The site on this bacterial VOC domain-containing protein posed a problem of mixed chemistry. Aromatic and aliphatic side chains on its strands and helices lay close to charged ones, so a binder had to cover nonpolar surface without burying an unpaired charge.

Target sequence: MLDYADATDFRRQHYAFLVSESEFDAALSRIKTAGIAFYADFNRAGRGQINHLYGGRGLYFDDPDGHLLEIITRPYGPTPERWTETPS

Starting nanobody: QVQLQESGGGLVAAGGSLRLSCAASGNISSFKLVGWYRQAPGKERELVASILLGILFRYADSVKGRFTISRDNAKNTVYLAMASLKPEDTAVYYCAAARRLYSLGGYDDEDNYDYWGQGTQVTVSS

The predicted pose of the binder on its target:
Amino acid sequence: MLDYADATDFRRQHYAFLVSESEFDAALSRIKTAGIAFYADFNRAGRGQINHLYGGRGLYFDDPDGHLLEIITRPYGPTPERWTETPS
Amino acid sequence: QVQLQESGGGLVAAGGSLRLSCAASGNISSFKLVGWYRQAPGKERELVASILLGILFRYADSVKGRFTISRDNAKNTVYLAMASLKPEDTAVYYCAAARRLYSLGGYDDEDNYDYWGQGTQVTVSS
């Protein structure tokens, strides 16, 4: 029998983490020192670059299981004026 | 199968320093997430510090600048260096680790941690 916990979670996932600007700087430095590839966008374009979406900074990198991890300094989902004009 | 054992707790005067150790029976380099939690009497257990993949270090606001999490893969050990201790830091401190991330939106969710130590008491006297 396969180790079913891994099989049920085998779909590659995307995890995003909100960090401070200083936490972002430190994480980016560690990524570069470790030689880990990082990208500007979800589709892994812009290798070796960060993005500035939503007025902050962001980057993507892969974990060892192939999940896409993202760190951002500013929330992108709850920015009401940018993508959803609030009705209200 | 994996066992975590904390050590280094004890009684310390306010302003003092202490270093907690967490020895793992398994190879800690295989864990995506390692961390320290604490629980004071009558309070919910809370994240103190964590390391994701050796890249993202996170600290509770109440300990930033005073505590440092680290790991030594060769010694199979996670550390929490605590400086400028305050009576409010009095708690049982737990080491925790995870091989995988299960929950969306945050690596500081307790439900991501598969393995927990038994805890070590830290008491900071005023």

Numbering runs sequentially along each chain, without an antibody scheme. All structures and outcomes were computed, each effect coming from a comparison of predicted interfaces and none from measurement. Each candidate carried substitutions in the binder and was judged against the baseline, the best design up to that point.

## Positions 54, 58 and 103

The first candidate changed G to D at position 54, R to L at 58 and S to L at 103. The old residues only grazed the target: G54 at R30, R58 at L18 and E23, and S103 at Y15. It ranked about level with the baseline and was set aside. In a shifted pose, L58 met target F17 and L103 met target Y15, but binder K32 lost its salt bridge to target D63. Gains and losses may have cancelled.

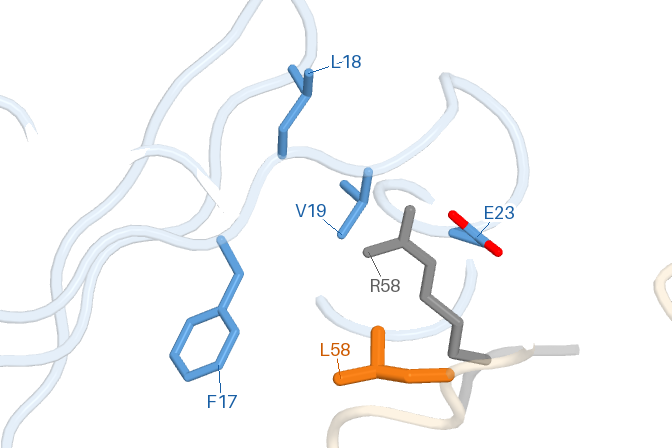
R to L at position 58 beside target F17, L18, V19 and E23, with the old side chain gray, the new one orange and target residues blue. Each close-up shows one of several predicted models, with close polar atoms joined by dashes; the text goes by what most predictions agree on, which may be fewer bonds.

## Positions 55 and 56

I to T at position 55 came with L to I at 56. In CDR2, I55 lay against target A27, I31, I36 and F61, while L56 covered target F17 and V19. The pair was predicted to destabilize the complex severely and was dropped. No reliable pose emerged. Threonine's smaller, polar side chain may have suited the hydrophobic patch poorly, or isoleucine's earlier branch may have fitted badly at 56.

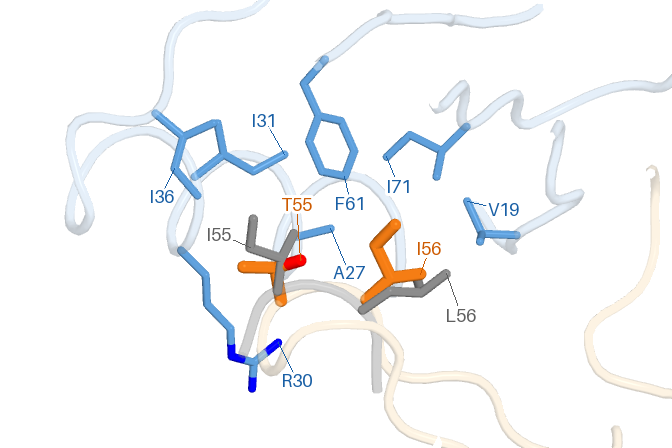
I to T at position 55 and L to I at 56, near target V19, A27, I31 and F61.

## Positions 32, 52 and 56

Next came K to V at position 32, L to T at 52 and L to M at 56. K32 formed salt bridges with target D63 and D65, and both leucines touched target F17. This candidate ranked lower, leaving the baseline in place. The pose moved, with V32 against target P64, T52 out of steady contact and M56 on target F17 and I71. Losing the charge pairing and some nonpolar cover probably contributed.

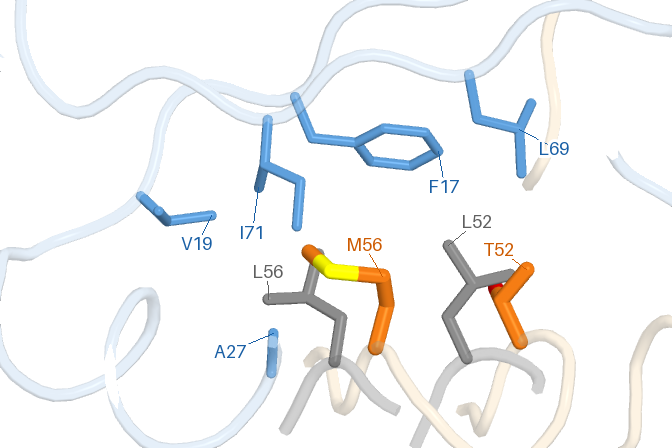
L to M at position 56 and L to T at 52, near target F17, V19 and I71.

## Positions 52 and 105

L to F at position 52 was paired with G to L at 105. L52 rested on target F17, and G105 had no lasting contact. The ranking hardly moved, and neither was kept. F52 reached target L69 as well as F17, L105 stayed clear, and binder I55 lost touch with target I36. There seemed to be room for a ring at 52, with no net benefit.

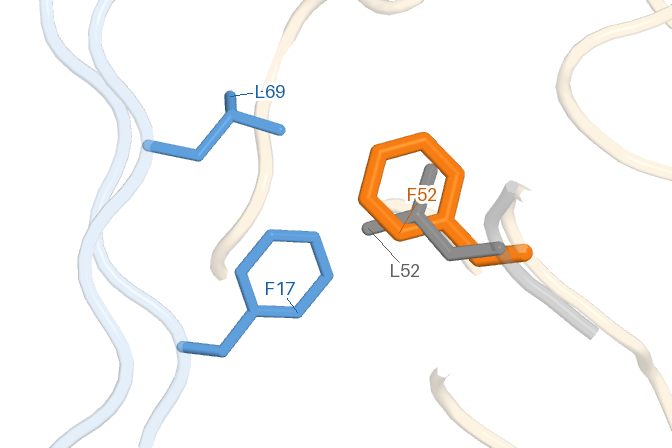
L to F at position 52, with target F17 and L69.

## Positions 56 and 107

This candidate changed L to F at position 56 and Y to F at 107. Both old residues contacted target F17, and L56 also met target V19. The combination was expected to hurt badly and was discarded. The model could not place the binder with confidence. A rigid ring may have crowded the space at 56, a larger steric change than removing a hydroxyl at 107.

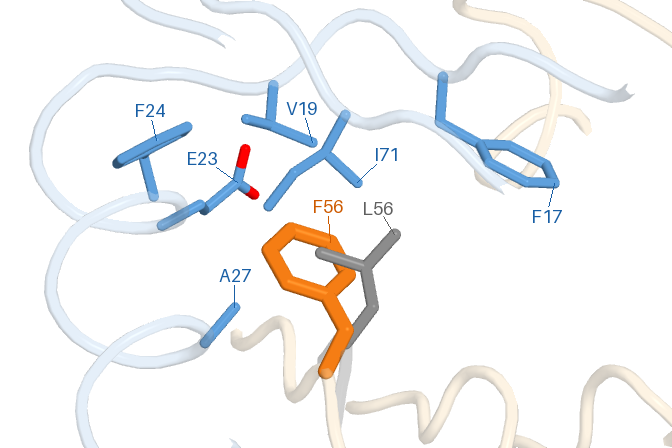
L to F at position 56, among target F17, V19, E23, F24, A27 and I71.

## Positions 54 and 113

G to N at position 54 accompanied Y to F at 113. G54 brushed target R30, and Y113 made no steady contact. Together they ranked higher and entered the baseline. N54 still only brushed R30, F113 remained apart from the target, and binder I55 lost its contact with target I36. These contacts did not explain the gain.

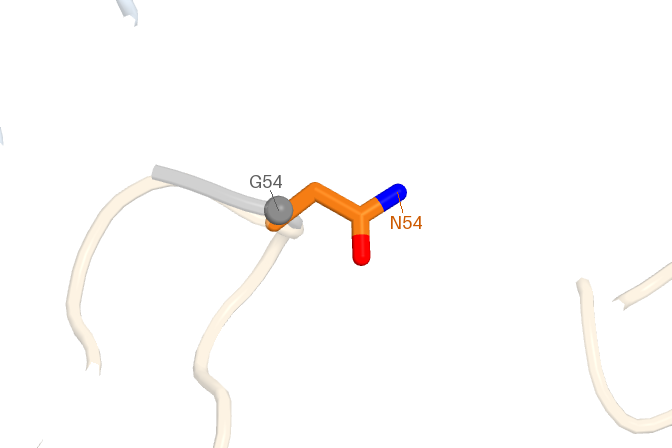
G to N at position 54, with no target residue close enough to draw.

## Positions 57, 58 and 101

Here the substitutions were F to D at position 57, R to H at 58 and L to W at 101. F57 leaned on target R30, and L101 on target Y15. In the new baseline, R58 made a salt bridge with target E23 and a hydrogen bond to the backbone of target L18. The set was predicted to destabilize the complex and was not adopted. In an altered pose, D57 paired with target R30 and W101 touched target Y15 and F17, but H58 held nothing steadily. The new salt bridge perhaps failed to repay the loss of arginine's long polar reach.

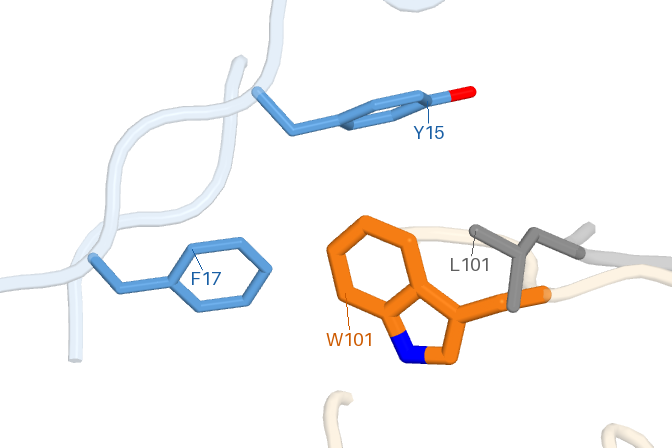
L to W at position 101 near target Y15 and F17, with the old binder laid onto the new pose.

## Positions 55, 57 and 58

I to M at position 55 was combined with F to W at 57 and R to N at 58. I55 sat among target A27, R30, I31 and F61, F57 lay on target R30, and R58 held target L18 and E23. The candidate ranked far lower and was rejected. Without a trustworthy pose the cause stayed uncertain, though altering hydrophobic shape while removing a charge pair may have disrupted CDR2's fit.

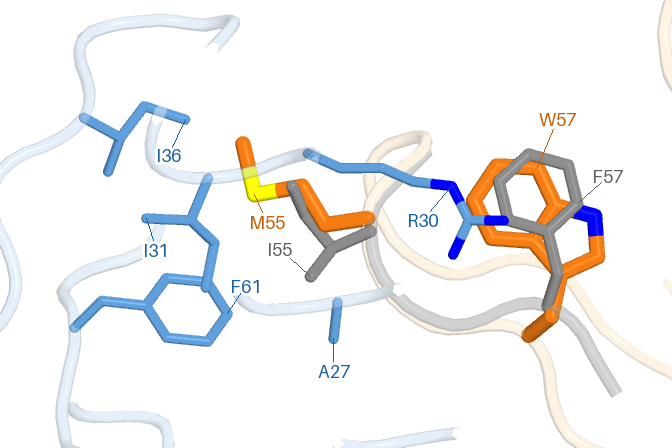
I to M at position 55 and F to W at 57, near target A27, R30, I31 and F61.

## Positions 33, 104 and 109

This candidate carried L to I at position 33, L to D at 104 and D to N at 109. None of these residues touched the target consistently in the baseline. The substitutions were expected to help, and all were carried forward. Their new side chains made no steady contact either, so any benefit was presumably indirect, perhaps through loop conformation.

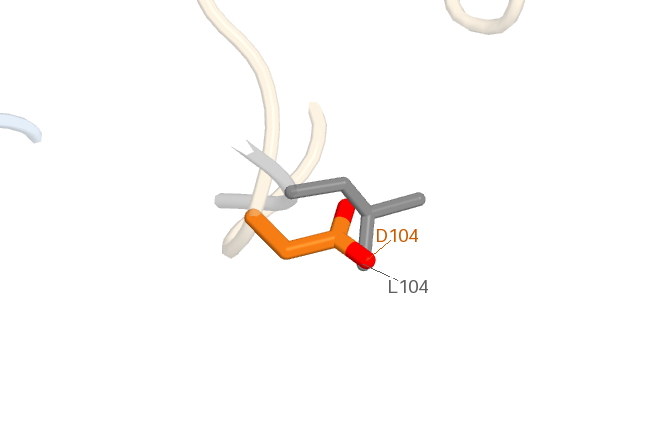
L to D at position 104, with no target residue near enough to show.

## Positions 52 and 55

L to Q at position 52 came with I to V at 55. L52 touched target F17, while I55 filled the patch of target A27, R30, I31 and F61. A much lower ranking followed, and the baseline stood. Q52 still met F17. V55 kept the backbone hydrogen bond to R30 but no longer packed against A27 or R30, and as the pose shifted, CDR3 lost contacts too. Valine may have been too short, and glutamine too polar.

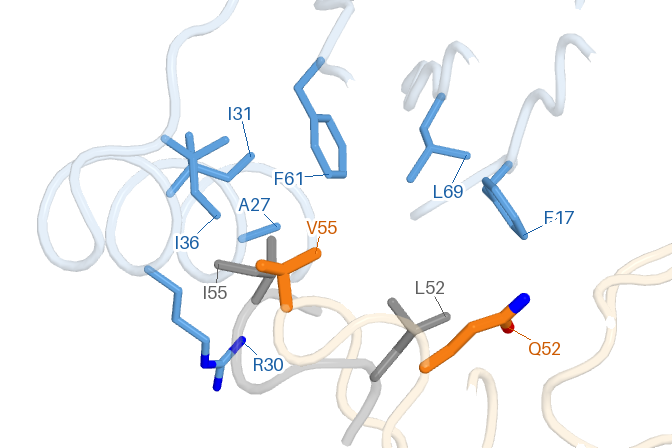
I to V at position 55 and L to Q at 52, near target F17, A27, R30, I31 and F61.

## Positions 101 and 107

L to F at position 101 was joined by Y to F at 107. L101 touched target Y15, F17 and L69 and made a backbone hydrogen bond to Y15, while Y107 lay on target F17. The pair was predicted to stabilize the complex and became part of the baseline. F101 lost the hydrogen bond but extended its packing to target D63 and H67, whereas F107 only skimmed F17. Binder L56 also picked up target V19. A flat ring plausibly covered this aromatic-rich strand surface better, although its effect was not isolated. The result also cast suspicion on F56 in the earlier candidate containing F107.

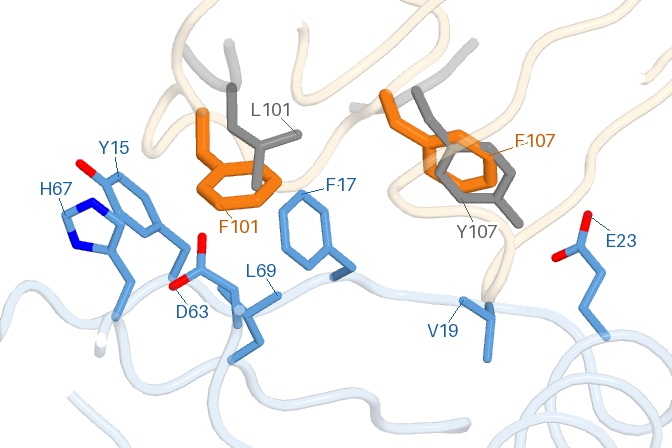
L to F at position 101 and Y to F at 107, near target Y15, F17, D63, H67 and L69.

## Positions 52, 101 and 102

The next substitutions were L to I at position 52, F to D at 101 and Y to R at 102. L52 met target F17, F101 spanned target Y15, F17, D63, H67 and L69, and Y102 grazed target Y15. They were expected to hurt greatly and were not retained. I52 kept its contact, but D101 scarcely reached Y15 and R102 had no steady partner. The pose changed, bringing binder F107 onto the strands and pulling binder R58 from its partners. A carboxylate probably suited neither the nonpolar surface nor the nearby target D63.

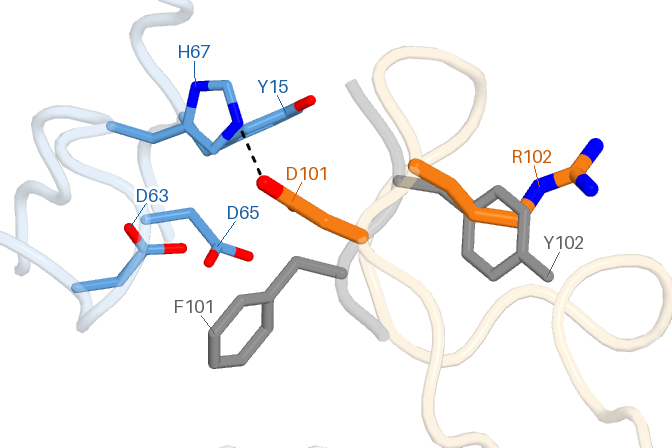
F to D at position 101 and Y to R at 102 near target Y15, D63, D65 and H67, with the old binder laid onto the new pose.

## Positions 55 and 101

I to Y at position 55 was tried with F to V at 101. I55 occupied the patch around target I31 and F61, and F101 the surface around target Y15 and H67. This candidate fell far down the ranking and was dropped. Y55 reached target A34 and I36 but left A27, and V101 retained only target Y15 and F17. Tyrosine may have been the wrong shape despite its reach, and valine too small.

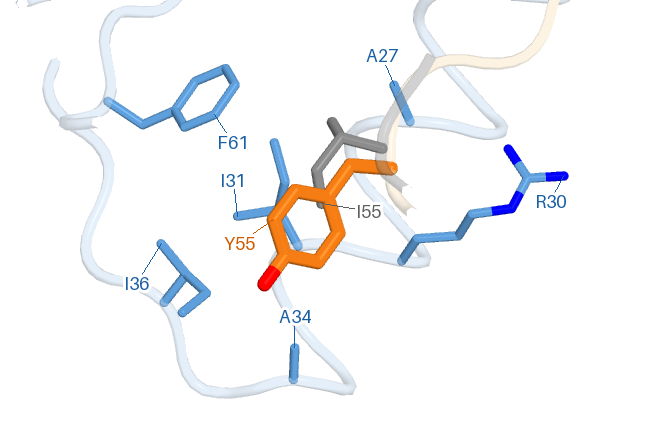
I to Y at position 55, among target A27, R30, I31, A34, I36 and F61.

## Positions 53 and 56

This candidate changed L to I at position 53 and L to M at 56. L53 lay on target D63 and P64, and L56 on target F17, V19 and I71. The prediction was a less stable complex, so both leucines stayed. I53 contacted target F61 instead, and M56 lost target V19. Since both remained nonpolar, shape was the likelier problem.

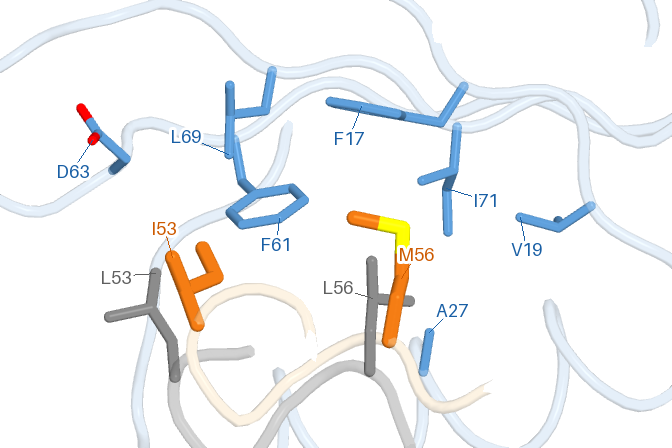
L to M at position 56 and L to I at 53, near target F17, V19, F61, D63 and I71.

## Positions 54 and 105

N to G at position 54 restored the original residue, alongside G to D at 105. N54 just reached target R30, and G105 skirted target A16, F17 and L18. The pair ranked lower and was set aside. G54 still grazed R30, D105 had no steady contact, and binder F101 lost target H67. Either the reversion or a new charge near the strand could have been responsible.

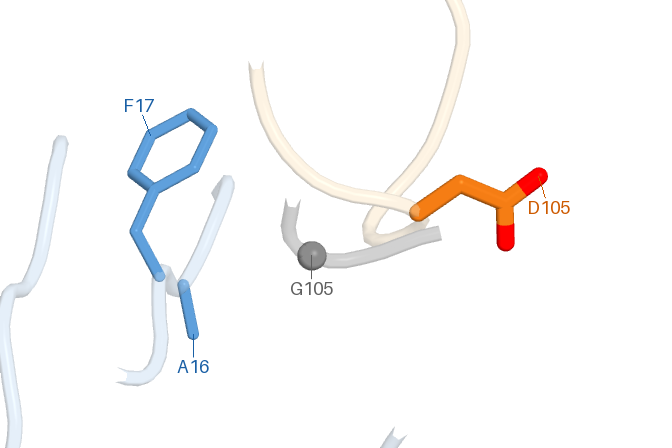
G to D at position 105, with target A16 and F17.

## Positions 57 and 115

F to Y at position 57 came with Y to I at 115. F57 rested on target R30, and Y115 had no regular contact. No appreciable effect was predicted, and the baseline was kept. Y57 lay on R30 as before and I115 stayed away from the target, suggesting that the ring could accept a hydroxyl.

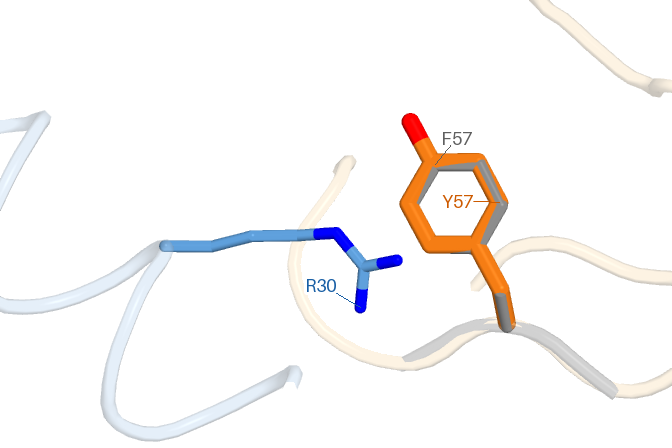
F to Y at position 57, with target R30.

## What the predictions favored

The best design ranked far higher than the start and had a confidently predicted interface. It carried I33, N54, F101, D104, F107, N109 and F113.

Final sequence: QVQLQESGGGLVAAGGSLRLSCAASGNISSFKIVGWYRQAPGKERELVASILLNILFRYADSVKGRFTISRDNAKNTVYLAMASLKPEDTAVYYCAAARRFYSDGGFDNEDNFDYWGQGTQVTVSS

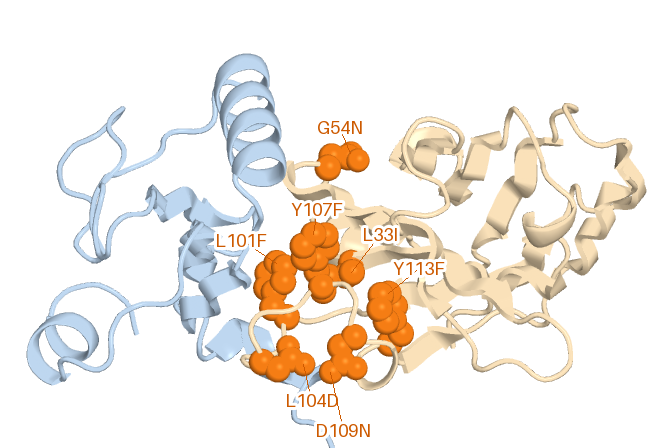
The whole final complex, with the target pale blue, the binder pale orange and side chains that differ from the start as orange spheres.

The predictions favored closely fitted nonpolar side chains in the binder: isoleucine at 55 against target A27, R30, I31 and F61, leucine at 56 against target F17, V19 and I71, and phenylalanine at 101 across target Y15, F17, D63, H67 and L69. Binder L53 covered target D63 and P64. Leucine or phenylalanine served at 52, on target F17, and phenylalanine or tyrosine at 57, on target R30.

Around this core, the favored design paired binder K32 with target D63 and D65, and binder R58 with target E23, although R58 was replaceable before that bridge formed. Every candidate that altered 55 or 56 ranked lower, as did those with tryptophan, aspartate or valine at 101 or a polar residue at 52. Because substitutions always came in groups, these were patterns without isolated causes. They argued for preserving the shape of CDR2, keeping charge off the nonpolar strand surface, and not treating additional contacts as a gain in themselves.